Scientist: The target is endoribonuclease YbeY from Ferrovum: MAEPHRFHLHLTVQRASRSSLQPSEGQIRQWLRHALRRSAMITVRLVDRPEGRSLNQTFRHKDYPTNVLTFPYPDENPRASTRLHGDLVLCAPVIKAEARLQHKPLLNHYAHLLIHGMLHLQGYDHENETEATLMETLEIDLLTQLSIPNPYLDCPAHG

The starting minibinder is: MSDEQLMGKYSSHIFAMLDEVKKKYPNASDEELSKLYIEVLKAMLKLYKEGDKDAYDKVYKEFVQ

In silico complex, binder last:
Amino acid sequence: MAEPHRFHLHLTVQRASRSSLQPSEGQIRQWLRHALRRSAMITVRLVDRPEGRSLNQTFRHKDYPTNVLTFPYPDENPRASTRLHGDLVLCAPVIKAEARLQHKPLLNHYAHLLIHGMLHLQGYDHENETEATLMETLEIDLLTQLSIPNPYLDCPAHG
Amino acid sequence: MSDEQLMGKYSSHIFAMLDEVKKKYPNASDEELSKLYIEVLKAMLKLYKEGDKDAYDKVYKEFVQ
Repeated sequence: MAEPHRFHLHLTVQRASRSSLQPSEGQIRQWLRHALRRSAMITVRLVDRPEGRSLNQTFRHKDYPTNVLTFPYPDENPRASTRLHGDLVLCAPVIKAEARLQHKPLLNHYAHLLIHGMLHLQGYDHENETEATLMETLEIDLLTQLSIPNPYLDCPAHG
Repeated sequence: MSDEQLMGKYSSHIFAMLDEVKKKYPNASDEELSKLYIEVLKAMLKLYKEGDKDAYDKVYKEFVQ
């Protein structure tokens, strides 16, 4: 927090959801900047269930709205560009329902999902146990720095 | 190119277009706009998977004109 940020974030927030209690642009910027490991241009789009369902069905072949979808923009000039481009689509009513079911503050759940999505856009993955552990450890550290409790405490992967 | 990366290529430009449409027409229905752009994305993805790798560039040029 006292350290100057070395990476730049260009953030566009699009609100296409009627769900209440969405995070402010300032909160979204804070959380994404906290997870930055390279400069980025990010669109965060908050949507309702029908749009979220249609996107998830179209690109993940699952006919239900999910909480967050990540769409990395492929780097057409990888040797010339260090700036990451990508989109995060968040289904606000799904996120709100999850926070209620998991008994966590709504904004903490948004922070976790946005940081998680930002790490995914930067190439972190959780397809195997080693990658999942590394990514979860980083997420916990970043959230702890924001005074947000470990979202994985109820996860049985830790004995 | 993964489906998520292909979507990212299309979506970045489509989301920018939608933002411009909402600025110019603030009363435009979010529901109608979302249905339209998702149909465009479905069409582009179908063309790409059917081997028309140039379809993205052609549709993209039409969107940015």

Colleague: All structures and binding outcomes here are computed, not measured.

Scientist: Say whether the binder substitutions S12D and A16I hurt or help binding.

Colleague: They hurt badly in the prediction, leaving no reliable pose. In the binder's first helix, S12 has a backbone hydrogen bond with target D87, while A16 has no steady contact. An aspartate beside D87 could be repelled, though the pair doesn't separate that from the isoleucine's effect.

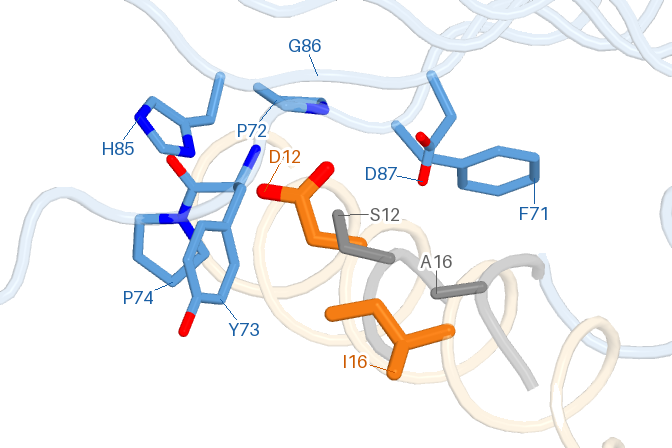
S12D and A16I overlaid on the earlier pose near target Y73, H85 and D87, with old side chains gray, new ones orange and target residues blue. Here and below, any dashes link polar atoms that lie close in one sampled model; the description keeps to bonds found in a majority of the models.

Scientist: True or false: compared with the starting design, our reference, D3L with F15P changes binding very little.

Colleague: False; predicted binding deteriorates sharply. Binder D3 only grazes target F59 and H61, but F15 lies against target T43, R45, D87 and V89 and has a backbone hydrogen bond with Q14. The mutant cannot be placed confidently. Proline removes the aromatic ring and may also distort the first helix.

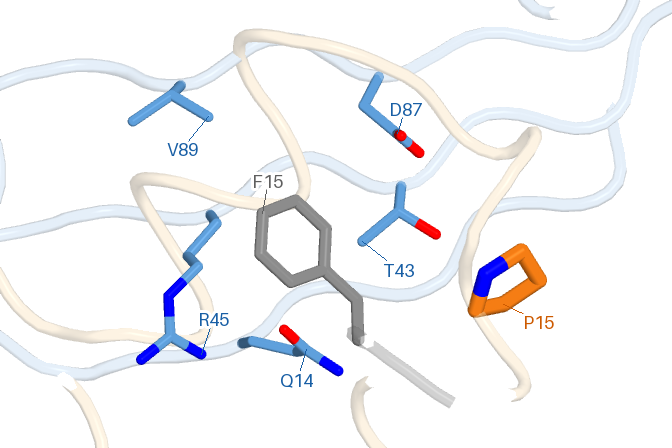
F15P overlaid on the earlier pose, with target Q14, T43, R45, D87 and V89.

Scientist: True or false: relative to the reference, F15N with L41E would favor binding.

Colleague: False; it is predicted to disfavor binding strongly. Binder L41, in the second helix, rests against target F59. Making both it and F15 polar plausibly strips hydrophobic contact from both helices, and no dependable pose emerges.

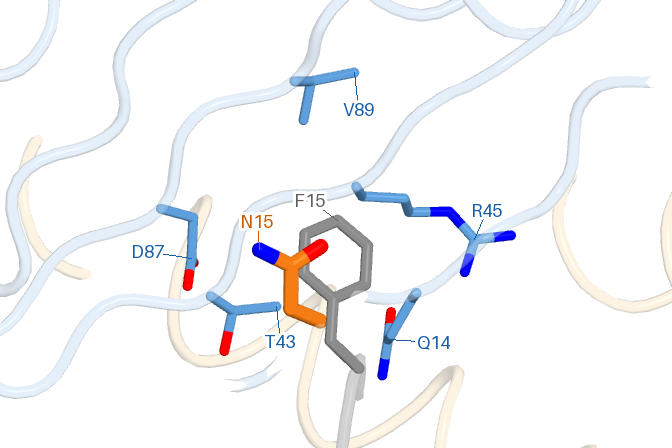
F15N overlaid on the earlier pose, with target Q14, R45, D87 and V89.

Scientist: What happens to binding if we go with F15D and K49R?

Colleague: Modelled binding gets much weaker, and the pose is uncertain. Binder K49 only brushes target H61, and arginine keeps its charge. The likelier cause is F15D, which swaps a large ring for a small acid near target D87.

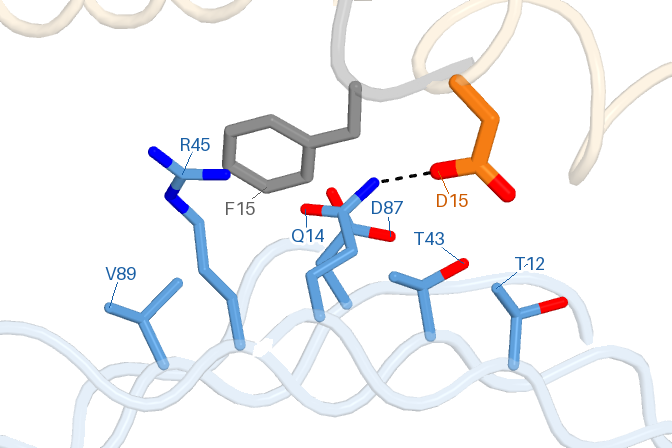
F15D with target Q14, T43, R45, D87 and V89.

Scientist: Is K9E with D19Q likely to strengthen binding?

Colleague: No, it is expected to weaken it greatly. Binder K9 lies against target Y73 and P74 and forms a salt bridge with E76, whereas binder D19 hardly reaches target T12 and Q14. Reversing the lysine's charge could turn attraction into repulsion, but there is no trustworthy pose to check.

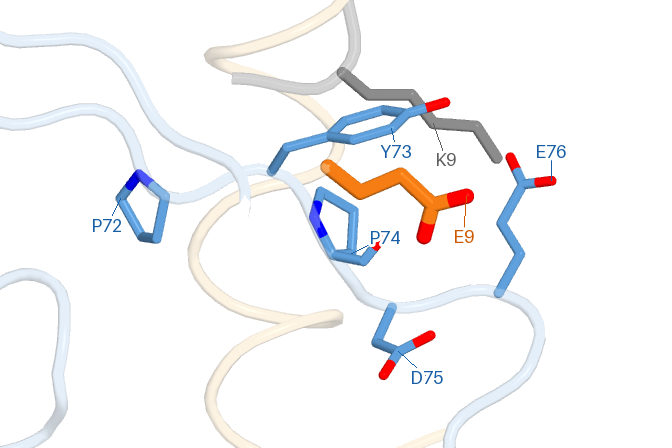
K9E overlaid on the earlier pose, with target Y73, P74 and E76.

Scientist: Say whether A16I with L41Q hurts or helps.

Colleague: It hurts predicted binding severely, with no clear placement. Glutamine is probably a poorer partner than leucine for the ring of target F59. Binder A16 has no regular partner, but both mutants carrying A16I fare badly, so its bulk or lower helix propensity may contribute.

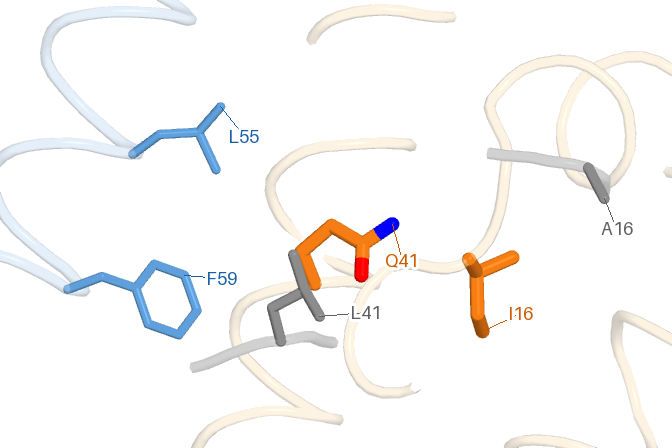
L41Q and A16I overlaid on the earlier pose, with target L55 and F59.

Scientist: True or false: compared with the reference, D3H with M7L changes binding very little.

Colleague: False; predicted binding improves greatly. Binder H3 sits against target F59, which D3 only skims, and L7 keeps methionine's contacts with target F59 and F71. An uncharged ring may suit this aromatic patch better than a carboxylate.

The pose also shifts. Binder L18 meets target E51, and binder D19 and K22 form salt bridges with target R45 and D48, respectively. The backbone hydrogen bonds of binder S12 and F15 disappear, as does binder D30's contact with target A16. Neither substitution can take sole credit, and both enter the new reference.

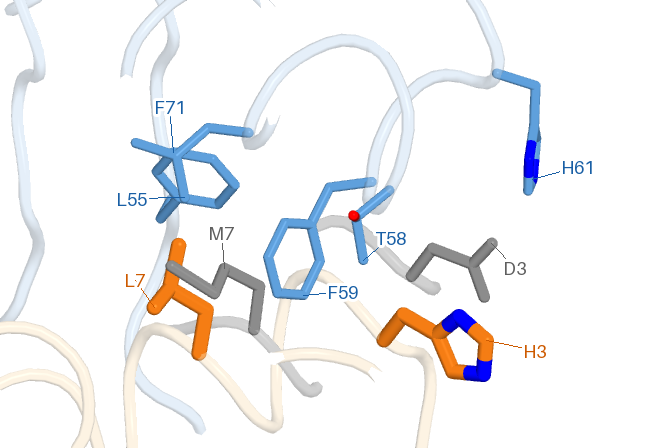
M7L and D3H with target L55, F59, H61 and F71.

Scientist: True or false: relative to this new reference, Q5E with F15D would favor binding.

Colleague: False; computed binding suffers heavily, and no convincing pose remains. Binder Q5 touches target P74, and F15 now leans on target R45 and D87. Aspartate might seem a match for the arginine, but it presumably cannot replace the ring's packing and risks repelling D87. Q5E's share is unknown.

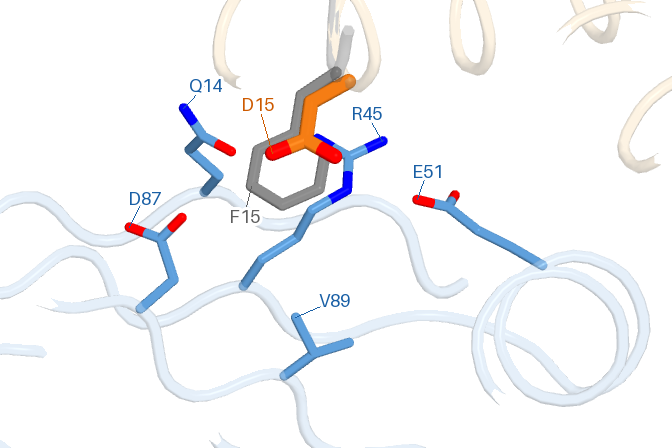
F15D overlaid on the earlier pose, with target R45, E51 and D87.

Scientist: What happens if we go with F15Y and L18F?

Colleague: Predicted binding gets far weaker. Tyrosine adds a hydroxyl where binder F15 meets target R45 and D87, and phenylalanine adds bulk where binder L18 meets target E51. Either might crowd the interface, though without a settled pose that remains an inference.

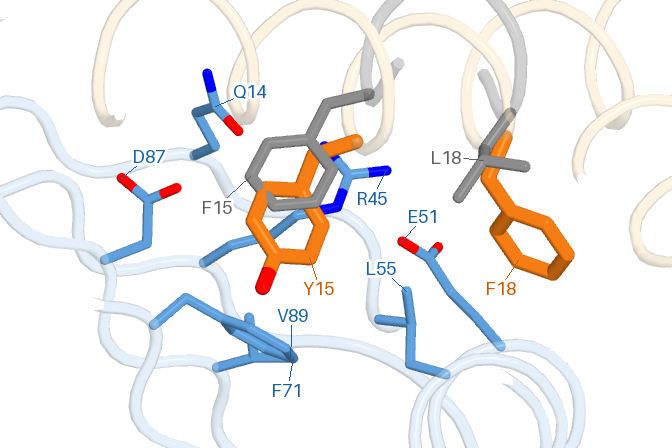
F15Y and L18F overlaid on the earlier pose, with target R45, E51, L55 and D87.

Scientist: Is Q5F with K9F likely to strengthen binding?

Colleague: No, the prediction is much weaker binding and an unresolved pose. Binder Q5 rests on target P74, while K9 now only grazes target Y73. Large rings may not fit beside this target loop, but such modest contacts don't explain the size of the loss.

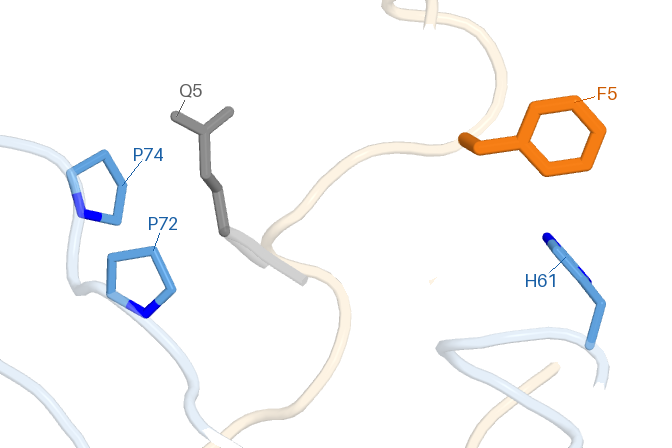
Q5F overlaid on the earlier pose, with target H61, P72 and P74.

Scientist: Say whether F15M with Y37L hurts or helps.

Colleague: It hurts a great deal in the model, which finds no firm pose. Binder Y37, in the second helix, covers target P50, E51 and S54, while binder F15 covers target R45 and D87. Both replacements are hydrophobic, suggesting that aromatic shape matters at one or both positions.

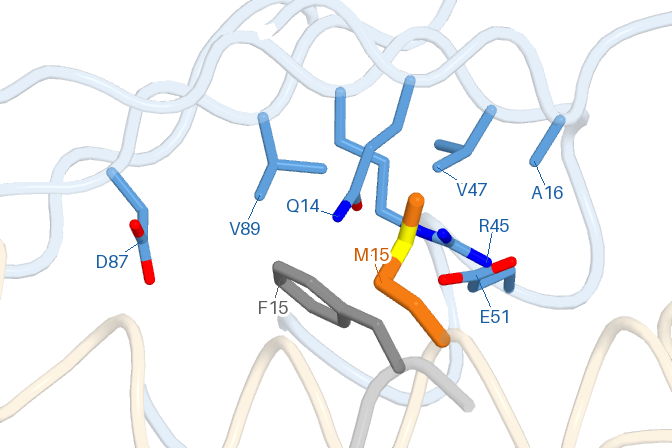
F15M overlaid on the earlier pose, with target Q14, R45, D87 and V89.

Scientist: True or false: compared with the reference, K9I with L41N changes binding very little.

Colleague: False; computed binding deteriorates steeply, with no credible pose. Binder K9 has little contact to lose at target Y73, but binder L41 now nestles against S54, L55 and T58 on a target helix. Asparagine is shorter and polar, so probably fills that space poorly. This fits the L41E and L41Q results, although each has a companion substitution.

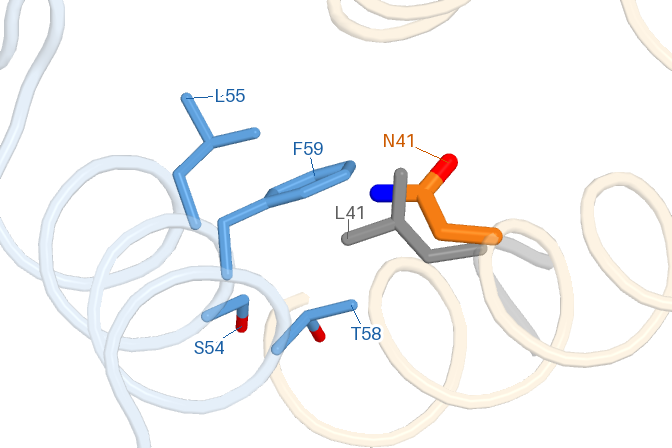
L41N overlaid on the earlier pose, with target S54, L55, T58 and F59.

Scientist: True or false: relative to the reference, H3Y with Y37R would favor binding.

Colleague: False; it is expected to disfavor binding strongly. Binder Y3 keeps target F59 and adds H61, but binder R37 retains only target E51, losing P50 and S54. Binder K22 also loses its salt bridge to target D48. Binder S11 and L18 gain contacts with target Y73 and L55, respectively, apparently without making up for it. A flexible arginine may cover the target helix less well than a flat ring.

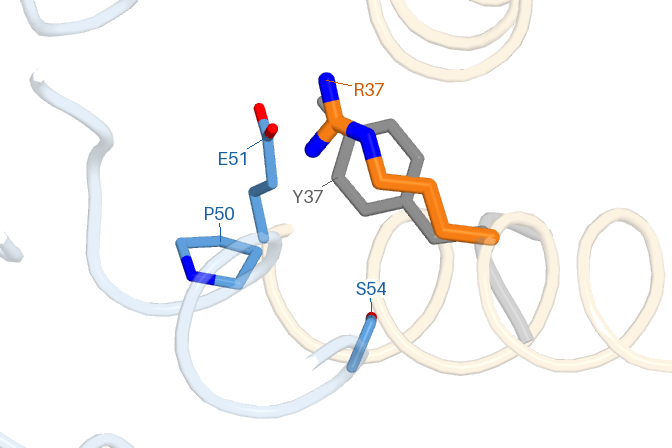
Y37R with target P50, E51 and S54.

Scientist: What happens to binding with E4L and E31Y?

Colleague: Predicted binding improves by a wide margin, and this mutant becomes the reference. Binder position 4 gives up a salt bridge with target R60, keeps F71 and adds Y73. Binder L7 also reaches target Y73, and binder F15 reaches target L55. Leucine plausibly suits those aromatic rings.

In the binder's second helix, E31's salt bridge with target R53 goes too, and Y31 finds no lasting contact. The contacts don't explain any benefit from the tyrosine, but neither substitution is tested alone.

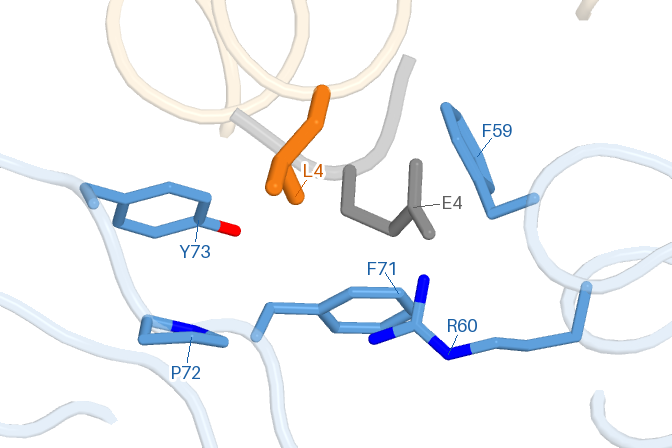
E4L with target F59, R60, F71 and Y73.

Scientist: Is L4E with L7M likely to strengthen binding?

Colleague: No, it is predicted to be about neutral, so the reference stays. Binder E4 regains the salt bridge with target R60, while both substituted positions lose target Y73. Binder F15 trades target L55 for V89. Gains and losses may balance, which cautions against crediting L4 alone for the earlier improvement.

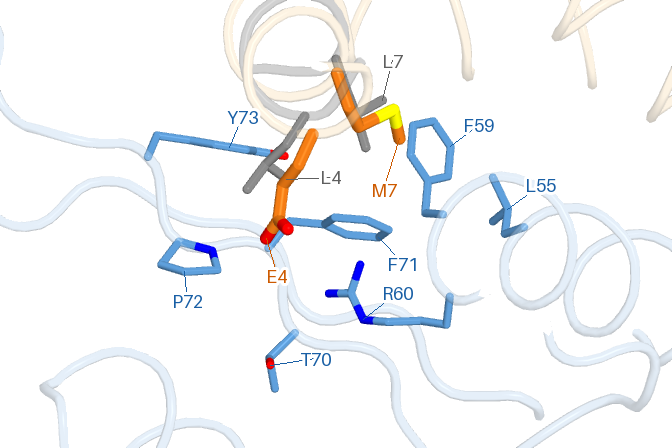
L4E and L7M with target F59, R60, F71 and Y73.

Scientist: Say whether L4E with Y60F hurts or helps.

Colleague: It hurts modelled binding greatly. Again binder E4 pairs with target R60, and binder positions 4 and 7 lose target Y73; this time binder F15 trades target L55 for D87. Position 60, in the binder's third helix, has no steady target contact with either residue. Since L4E is tolerated alongside L7M, the missing hydroxyl may matter within the binder, or E4 may depend on its neighbor at 7. The contacts don't settle it.

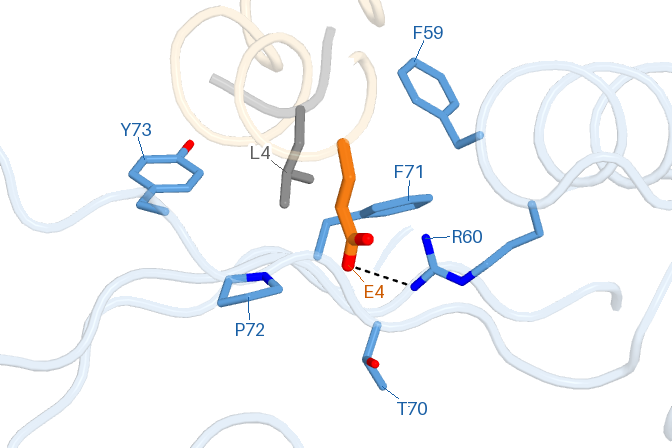
L4E with target R60, F71 and Y73.

Scientist: True or false: compared with the reference, L7M with I38V changes binding very little.

Colleague: True, as predicted, and the reference is kept. Binder M7 touches target F59, F71 and Y73, just as leucine does. The smaller binder V38 holds target S54 but loses Q57. Binder S34 loses its hydrogen bonding with target S54, and binder F15 swaps target L55 for V89. These conservative hydrophobic changes seem tolerable together.

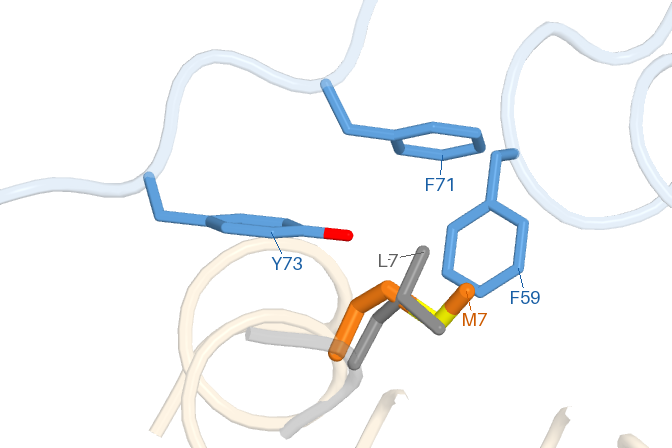
L7M with target F59, F71 and Y73.

Scientist: True or false: relative to the reference, F15L with I38Y would favor binding.

Colleague: False; predicted binding is far poorer, with no reliable placement. Binder F15 lies against target Q14, R45 and L55, a span leucine may not cover. Binder I38 sits against target S54 and Q57, where tyrosine may be too large. Either could be responsible.

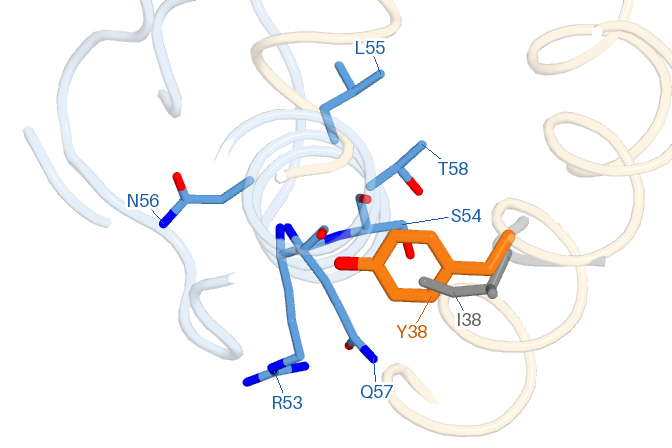
I38Y overlaid on the earlier pose, with target R53, S54, Q57 and T58.

Scientist: Which design comes out best overall?

Colleague: The one carrying D3H, E4L, M7L and E31Y, which has a confidently modelled interface and is predicted to bind far better than the start: MSHLQLLGKYSSHIFAMLDEVKKKYPNASDYELSKLYIEVLKAMLKLYKEGDKDAYDKVYKEFVQ

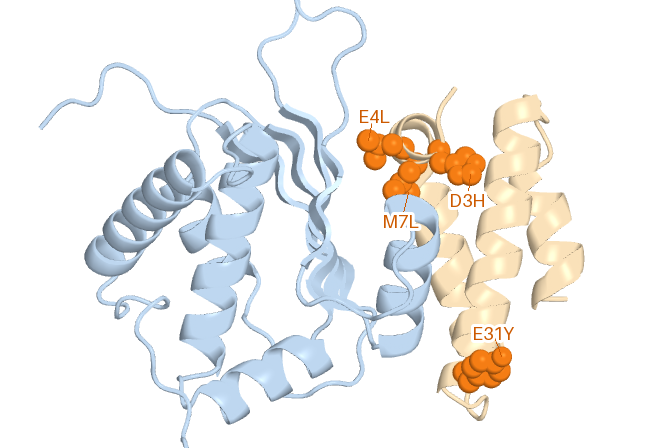
The final complex, with the target pale blue, the binder pale orange and side chains that differ from the start as orange spheres.

Scientist: So what does this target want from a binder?

Colleague: The predictions favor covering the target's aromatic patch of F59, F71 and Y73 with the start of the binder's first helix, here H3, L4 and L7, assisted by L45 from the second. Methionine also serves at 7, while glutamate at 4 is tolerated only in the mutant carrying that methionine. They favor phenylalanine at binder position 15, against target Q14, R45 and L55. Every mutant replacing it fares far worse, though always with a second substitution. Nearby, an acid at binder 19 and a base at 22 complement target R45 and D48.

Along the target helix from P50 to T58, the predictions favor an aromatic ring at binder 37, a compact branched side chain at 38 and leucine at 41. They argue against replacing binder F15, making 41 polar or removing the ring at 37, and, more tentatively, against adding bulky rings at binder positions 5, 9, 18 and 38.